The binder covers a mostly helical surface of the co-chaperone protein HscB homolog from Cellvibrionales, where hydrophobic side chains lie beside charged ones and a loop lines one edge.

Target sequence: MKNIEFSCDYFELFGLPVSYEIDLALLERRYQELQLKFHPDRHMRSTPQEQLLAVQYVSLINQAYTELKSTLSRARYLLSLQDKNYLNDSYTLHDPAFLMEQIEFRDELAEVSKSTNFCVARAELNQRVEERYEETKNTFKNYFNQHNFEVAAEALAKMQFLDKFLTELTQLNEELENFN

Starting minibinder, 94 residues: MSEERLERIFRRSVEDYLELLRIALKSGGELDPANLKVAKKARKMMIKRFKELSKEERIELAKETIEQLKEIAEENPENKEEIEEAIKKLEKLL

Backbone model:
């Protein structure tokens, strides 16, 4: 059994090239193969140390899968492989036009919540913010592929703002479905 | 239900304003004028929305926001005057 080193990157763990664009079906298949290989039932007769290592590998496999599956976390992970300073708190977003757009989205949400047709209004706002997220994601991809990591890091910061807003829209909808 | 939604959204507007203010203050210890203008616009819109709340809710939220602004002023003494201006505008809601 080849040793899985805790210092290997998550792409290497799944046998994938280091890239923003990945084959999600292949990622899913490799994930399930590793889960079966290191499942505790497969190691019932192993030594206690071998059983502990199998549990640790499953935990690492789950963490790596979660990190690579999400477009936001994958982008963060890729930049961290280049230089963790791109994720530093000192990297400040300097795009007032983007920030103004976020304020406008927030103001629109206030009107949506007062609408007699909340579900439709929420879905329309959600679609527009998702389109902005997709545009920003493509900007990240293009500049990361060109090795322009400063612009890619700015795009990542924008993706984080947009993802937070989308999460709030999803939570708001779920609260309505679960209320009563 | 929509009343609970509005209160949650307005609390998020406070969080957004405070985040924007911190972004403007963190540019190497100097105020970023363009980002500060955005933060001030966010504050103006936030205050306009507070007036849609009941008097009790408006006062509670304004007090909470003022307390958080005081914390930011302690963290950013070089920019205390700018933050005190924001506090004065919110105190008018009390």
């Amino acid at each position: 059994m080849k040793n899985i080193e805790f210092s290997c990157d998550y792409f290497e763990l799944f046998g994938l090239p280091v890239s923003y664009e990945i084959d999600l079906a292949l990622l899913e298949r490799r994930y399930q193969e590793l889960q079966l290989k290191f499942h505790p039932d497969r190691h019932m007769r192993s030594t206690p140390q071998e059983q502990l290592l199998a549990v640790q590998y499953v935990s690492l496999i789950n963490q790596a899968y979660t990190e690579l599956k999400s477009t936001l976390s994958r982008a963060r992970y890729l930049l961290s492989l280049q230089d963790k300073n791109y994720l530093n708190d000192s990297y400040t977003l300097h795009d007032p036009a983007f920030l103004m757009e976020q304020i406008e989205f927030r103001d629109e949400l206030a009107e949506v919540s007062k609408s007699t047709n909340f579900c439709v209004a929420r879905a329309e706002l959600n679609q527009r913010v998702e389109e902005r997220y997709e545009e920003t994601k493509n900007t990240f991809k293009n500049y990361f592929n060109q090795h322009n990591f400063e612009v890619a890091a700015e795009a990542l910061a924008k993706m984080q703002f947009l993802d937070k807003f989308l999460t709030e829209l999803t939570q708001l909808n779920e609260e309505l479905e679960n209320f009563n | 239900m929509s009343e609970e939604r509005l209160e949650r959204i307005f609390r998020r507007s406070v969080e957004d304003y405070l985040e924007l203010l911190r972004i403007a203050l963190k540019s190497g210890g100097e105020l970023d004028p363009a980002n500060l203008k955005v933060a001030k616009k966010a504050r103006k819109m936030m205050i306009k929305r507070f007036k849609e709340l009941s008097k009790e809710e408006r006062i509670e939220l304004a007090k909470e926001t003022i307390e958080q602004l005081k914390e930011i002023a302690e963290e950013n003494p070089e920019n205390k005057e700018e933050i005190e201006e924001a506090i004065k505008k919110l105190e008018k809601l009390l």

All structures and outcomes here are computed, not measured in a laboratory. Each design is made from and compared with the parent, the best design so far.

## Design 1

Problem: What follows from mutating binder S to N at position 2?

Solution: The mutation is computed to be neutral, and the parent stays. Either side chain in this loop only grazes target S113, so little seems to be at stake.

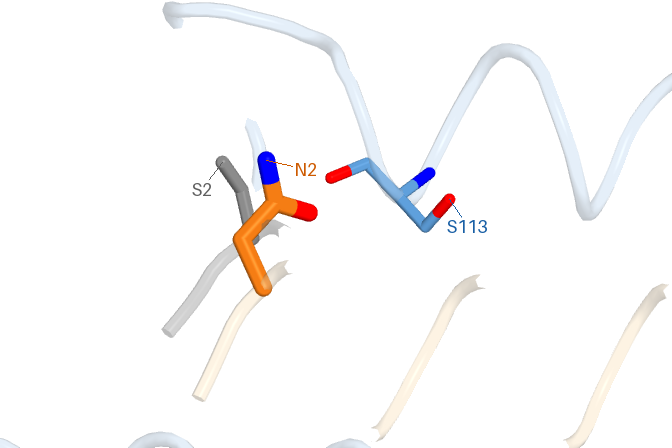
S to N at position 2 beside target S113, with the old side chain gray, the new one orange and the target blue. Each close-up shows one of several predicted models, with close polar atoms joined by dashes; the discussion ignores those that don't recur across predictions.

## Design 2

Problem: How does R to A at position 49 fare?

Solution: It scores far below the parent and is dropped. From the binder's second helix, arginine forms salt bridges with target D107 and E111, hydrogen-bonds to the D107 backbone and rests against A110. Alanine keeps none of this, and some first-helix packing also disappears. Pairing with the acids apparently outweighs any repulsion from nearby target K114.

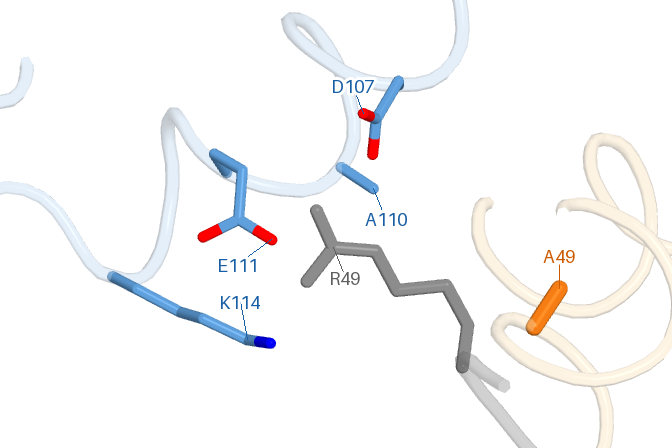
R to A at position 49, with target D107, A110, E111 and K114.

## Design 3

Problem: What does L to Y at position 6 do?

Solution: The modelled interface deteriorates, so leucine stays. This first-helix residue lies against target K114, whereas tyrosine finds no lasting partner. Binder R5, I9 and N35 also lose contacts with target F118, L109 and L93, respectively, suggesting that the bulkier ring shifts the binder.

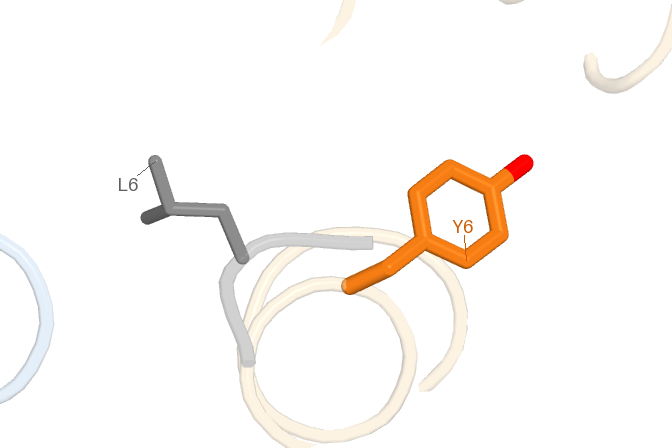
L to Y at position 6, with the old binder overlaid on the new pose.

## Design 4

Problem: How does E to N at position 19 compare with the parent?

Solution: It is inferior by the score and is discarded. The first-helix glutamate packs against target F161 and forms a salt bridge with K164. Shorter, uncharged asparagine loses the bridge and only brushes F161, which probably explains the decline.

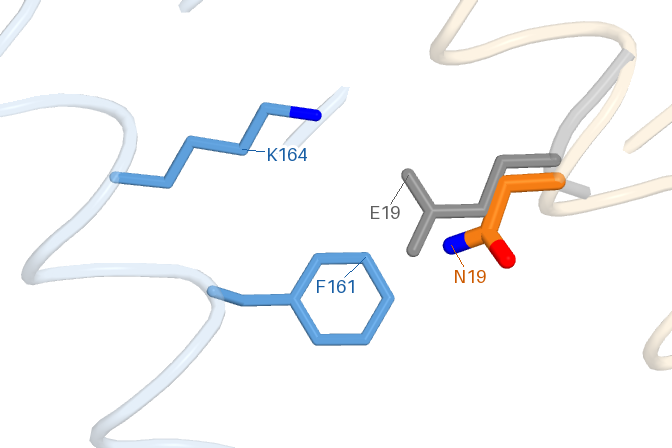
E to N at position 19, with target F161 and K164.

## Design 5

Problem: What is expected of E to V at position 52?

Solution: It is predicted to be damaging and is not kept. Valine removes a second-helix charge close to the similarly charged target E111, but also the salt bridge to K114. Binder R49 additionally loses its E111 bridge, D107 backbone bond and A110 packing, so glutamate may help position that arginine.

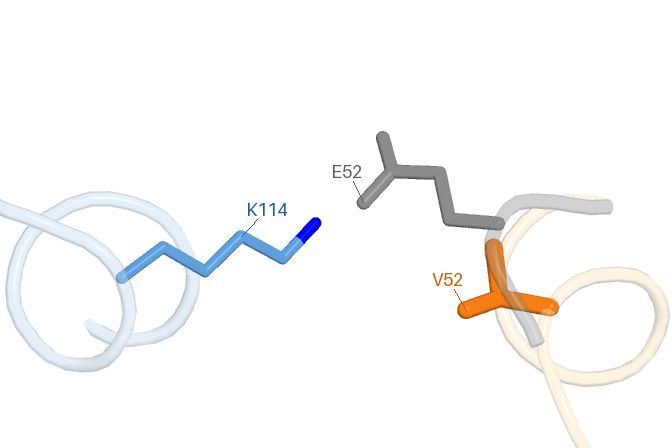
E to V at position 52, with target K114.

## Design 6

Problem: What happens with L to I at position 20?

Solution: The mutation is computed to be favorable, giving a new parent. In the first helix, leucine meets target L99 and I103, while isoleucine retains only L99. Binder R12 gains packing against target R106, and binder N35 against L99, although binder V38 leaves I103. Branching nearer the backbone may adjust the fit, but the local contacts do not explain the gain.

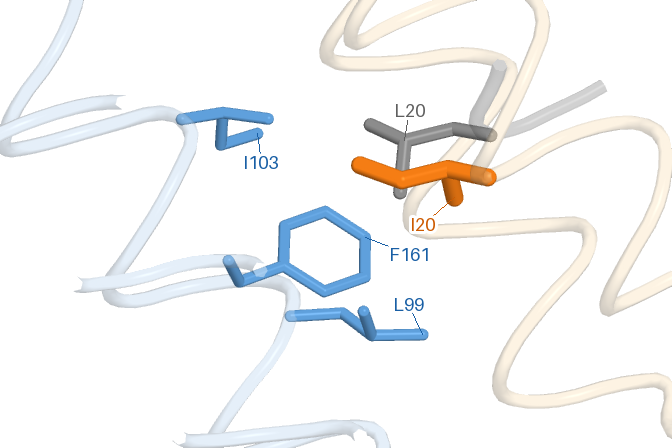
L to I at position 20, with target L99, I103 and F161.

## Design 7

Problem: How does L to I at position 21 fare?

Solution: It scores above the parent and replaces it. Neither first-helix side chain holds a target contact, so the effect is presumably indirect. Binder L6, I9 and F10 gain packing against target S113, L172 and A110, respectively, while I9 leaves L109 and the recent gains at R12 and N35 vanish.

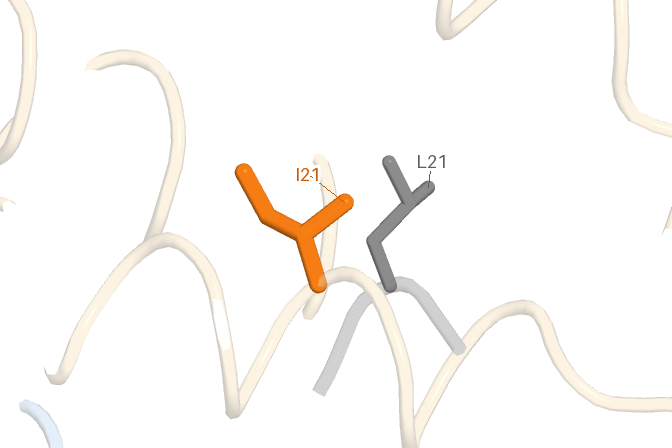
L to I at position 21, with no target residue near enough to show.

## Design 8

Problem: With I20 and I21 in the parent, what does R to K at position 12 do?

Solution: It scores level with the parent, which stays. Lysine preserves first-helix packing against target E168 but lacks arginine's hydrogen bond to Q171, suggesting that this bond is dispensable.

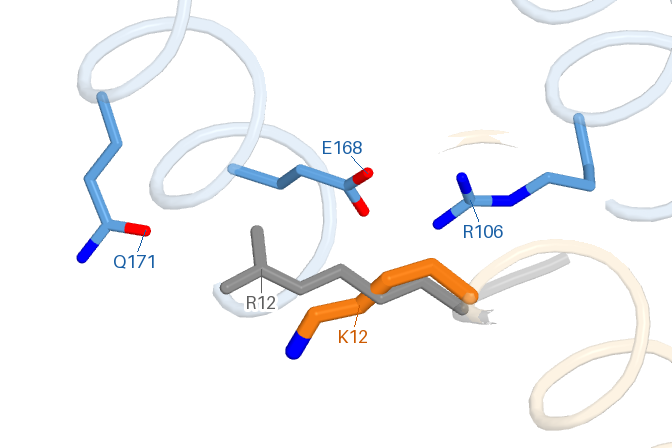
R to K at position 12, with target R106, E168 and Q171.

## Design 9

Problem: What follows from M to S at position 1?

Solution: It is predicted to be tolerated, but is not adopted. Serine gives up the terminal methionine's contacts with target S113 and F118, while binder I9 regains target L109. The changes may offset each other.

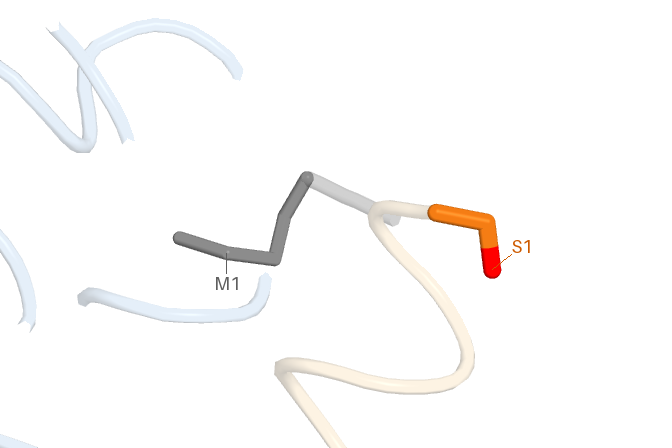
M to S at position 1, with the old binder overlaid on the new pose.

## Design 10

Problem: How does S to A at position 13 compare?

Solution: The score is essentially unchanged, and serine stays. Both small side chains sit against target R106 from the first helix, so the hydroxyl seems unnecessary.

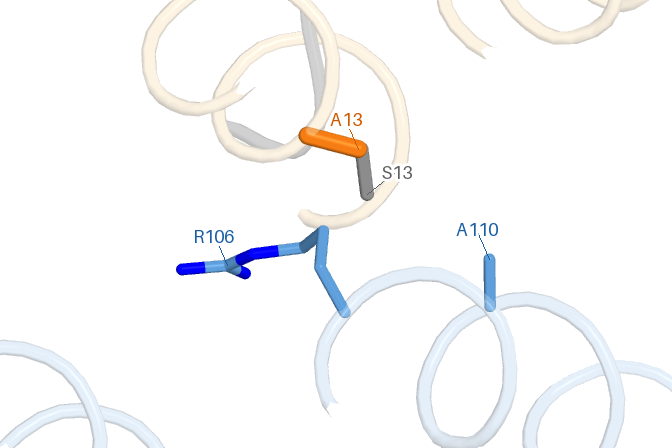
S to A at position 13, with target R106 and A110.

## Design 11

Problem: What is expected of K to L at position 26?

Solution: It is computed to be neutral and is set aside. The loop lysine leans on target T92, which leucine hardly reaches. That contact appears to contribute little.

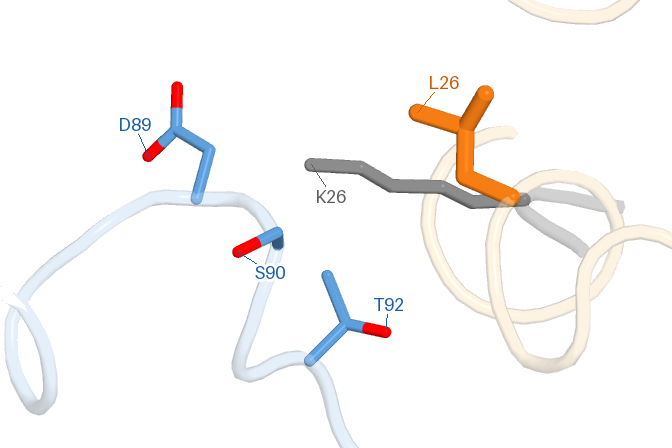
K to L at position 26, with target D89, S90 and T92.

## Design 12

Problem: What does Y to N at position 17 do?

Solution: It is predicted to be tolerated, leaving the parent in place. The first-helix tyrosine lies against target I103 and R106 and hydrogen-bonds to the D107 backbone, whereas asparagine merely skims I103. New packing by binder I9 and M45, against target L109 and I103 respectively, may compensate.

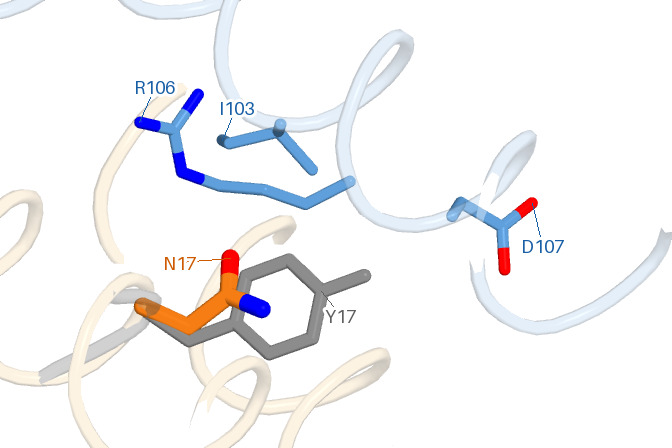
Y to N at position 17, with target I103, R106 and D107.

## Design 13

Problem: How does K to S at position 26 fare?

Solution: It scores about the same as the parent, so lysine stays. Like leucine, serine scarcely meets target T92, suggesting that neither size nor charge matters much here.

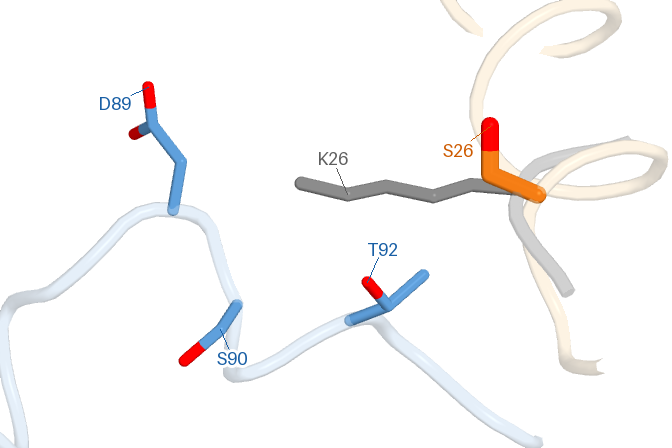
K to S at position 26, with target D89, S90 and T92.

## Design 14

Problem: What happens with I to W at position 23?

Solution: The modelled interface neither improves nor deteriorates, and the parent stays. Tryptophan keeps this first-helix position's contacts with target L93, L99 and F161 and adds T92. There seems to be room for the ring, but no reward.

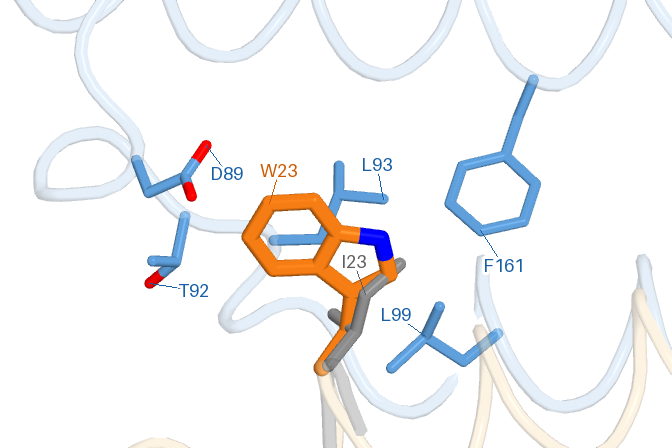
I to W at position 23, with target D89, T92, L93, L99 and F161.

## Design 15

Problem: What follows from I to M at position 20?

Solution: It is computed to be strongly unfavorable and is rejected. In the current parent, isoleucine nestles among target L99, Q102, I103 and F161. Methionine keeps only L99 and I103, and binder M1, L6 and F10 lose some packing, despite gains at binder D32 and N35. Since leucine also scores below isoleucine, this site may prefer a compact side chain branched near the backbone.

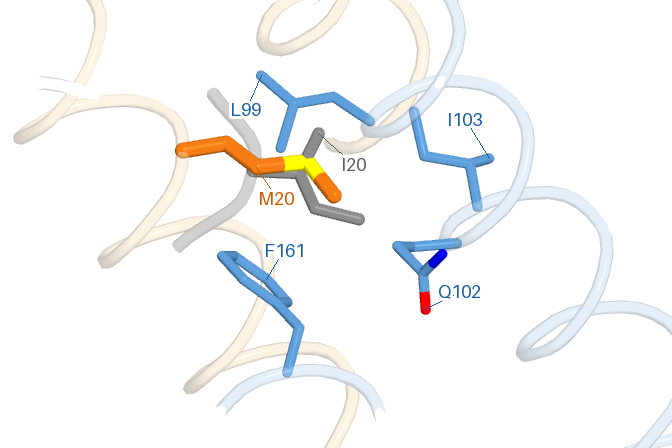
I to M at position 20, with target L99, Q102, I103 and F161.

## Design 16

Problem: How does I to L at position 23 compare?

Solution: It is about equal by the score and is not carried forward. Leucine holds target L99 and F161 but loses L93, and binder I20 slips off L99. Hydrophobic cover may matter more here than exact shape.

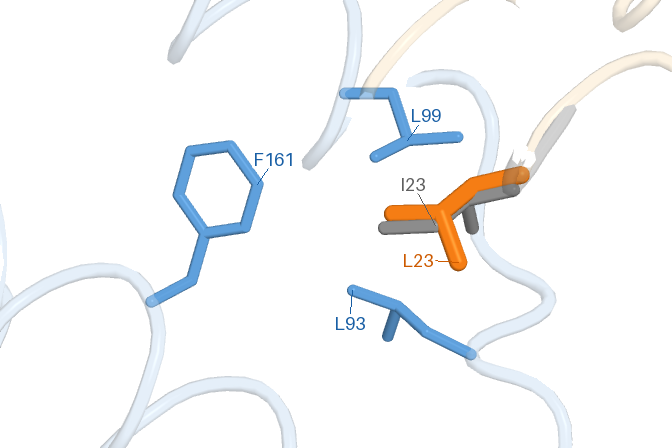
I to L at position 23, with target L93, L99 and F161.

## Design 17

Problem: What does K to F at position 37 do?

Solution: It is predicted to be neutral, and lysine stays. From the second helix, phenylalanine settles against target M100, which lysine only grazes. The extra hydrophobic contact brings no evident benefit.

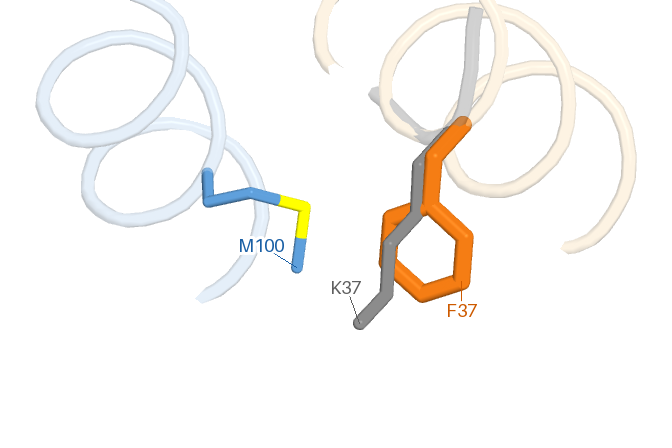
K to F at position 37, with target M100.

## What the predictions favor

The best overall is design 7, which carries L to I at positions 20 and 21 and scores far above the start.

Final sequence: MSEERLERIFRRSVEDYLEIIRIALKSGGELDPANLKVAKKARKMMIKRFKELSKEERIELAKETIEQLKEIAEENPENKEEIEEAIKKLEKLL

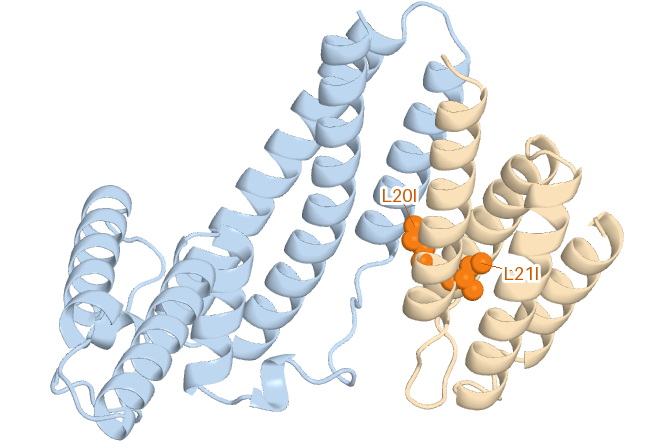
The final complex, with the target pale blue, the binder pale orange and the mutated side chains as orange spheres.

The predictions favor isoleucine at binder position 20, facing the hydrophobic patch of target L99, I103 and F161, and at position 21, where it seems to act indirectly. They also favor complementary charges, with binder R49 against target D107 and E111 and binder E52 against target K114. Leucine suits position 6. Glutamate is preferred to asparagine at position 19 in the starting design, although its contacts do not persist in the final model.

Position 23 accepts each hydrophobic side chain tried, and the individual mutations at positions 1, 2, 12, 13, 17, 26 and 37 make little computed difference. The predictions argue against methionine at position 20, tyrosine at position 6, and giving up the charged side chains at positions 19, 52 and especially 49.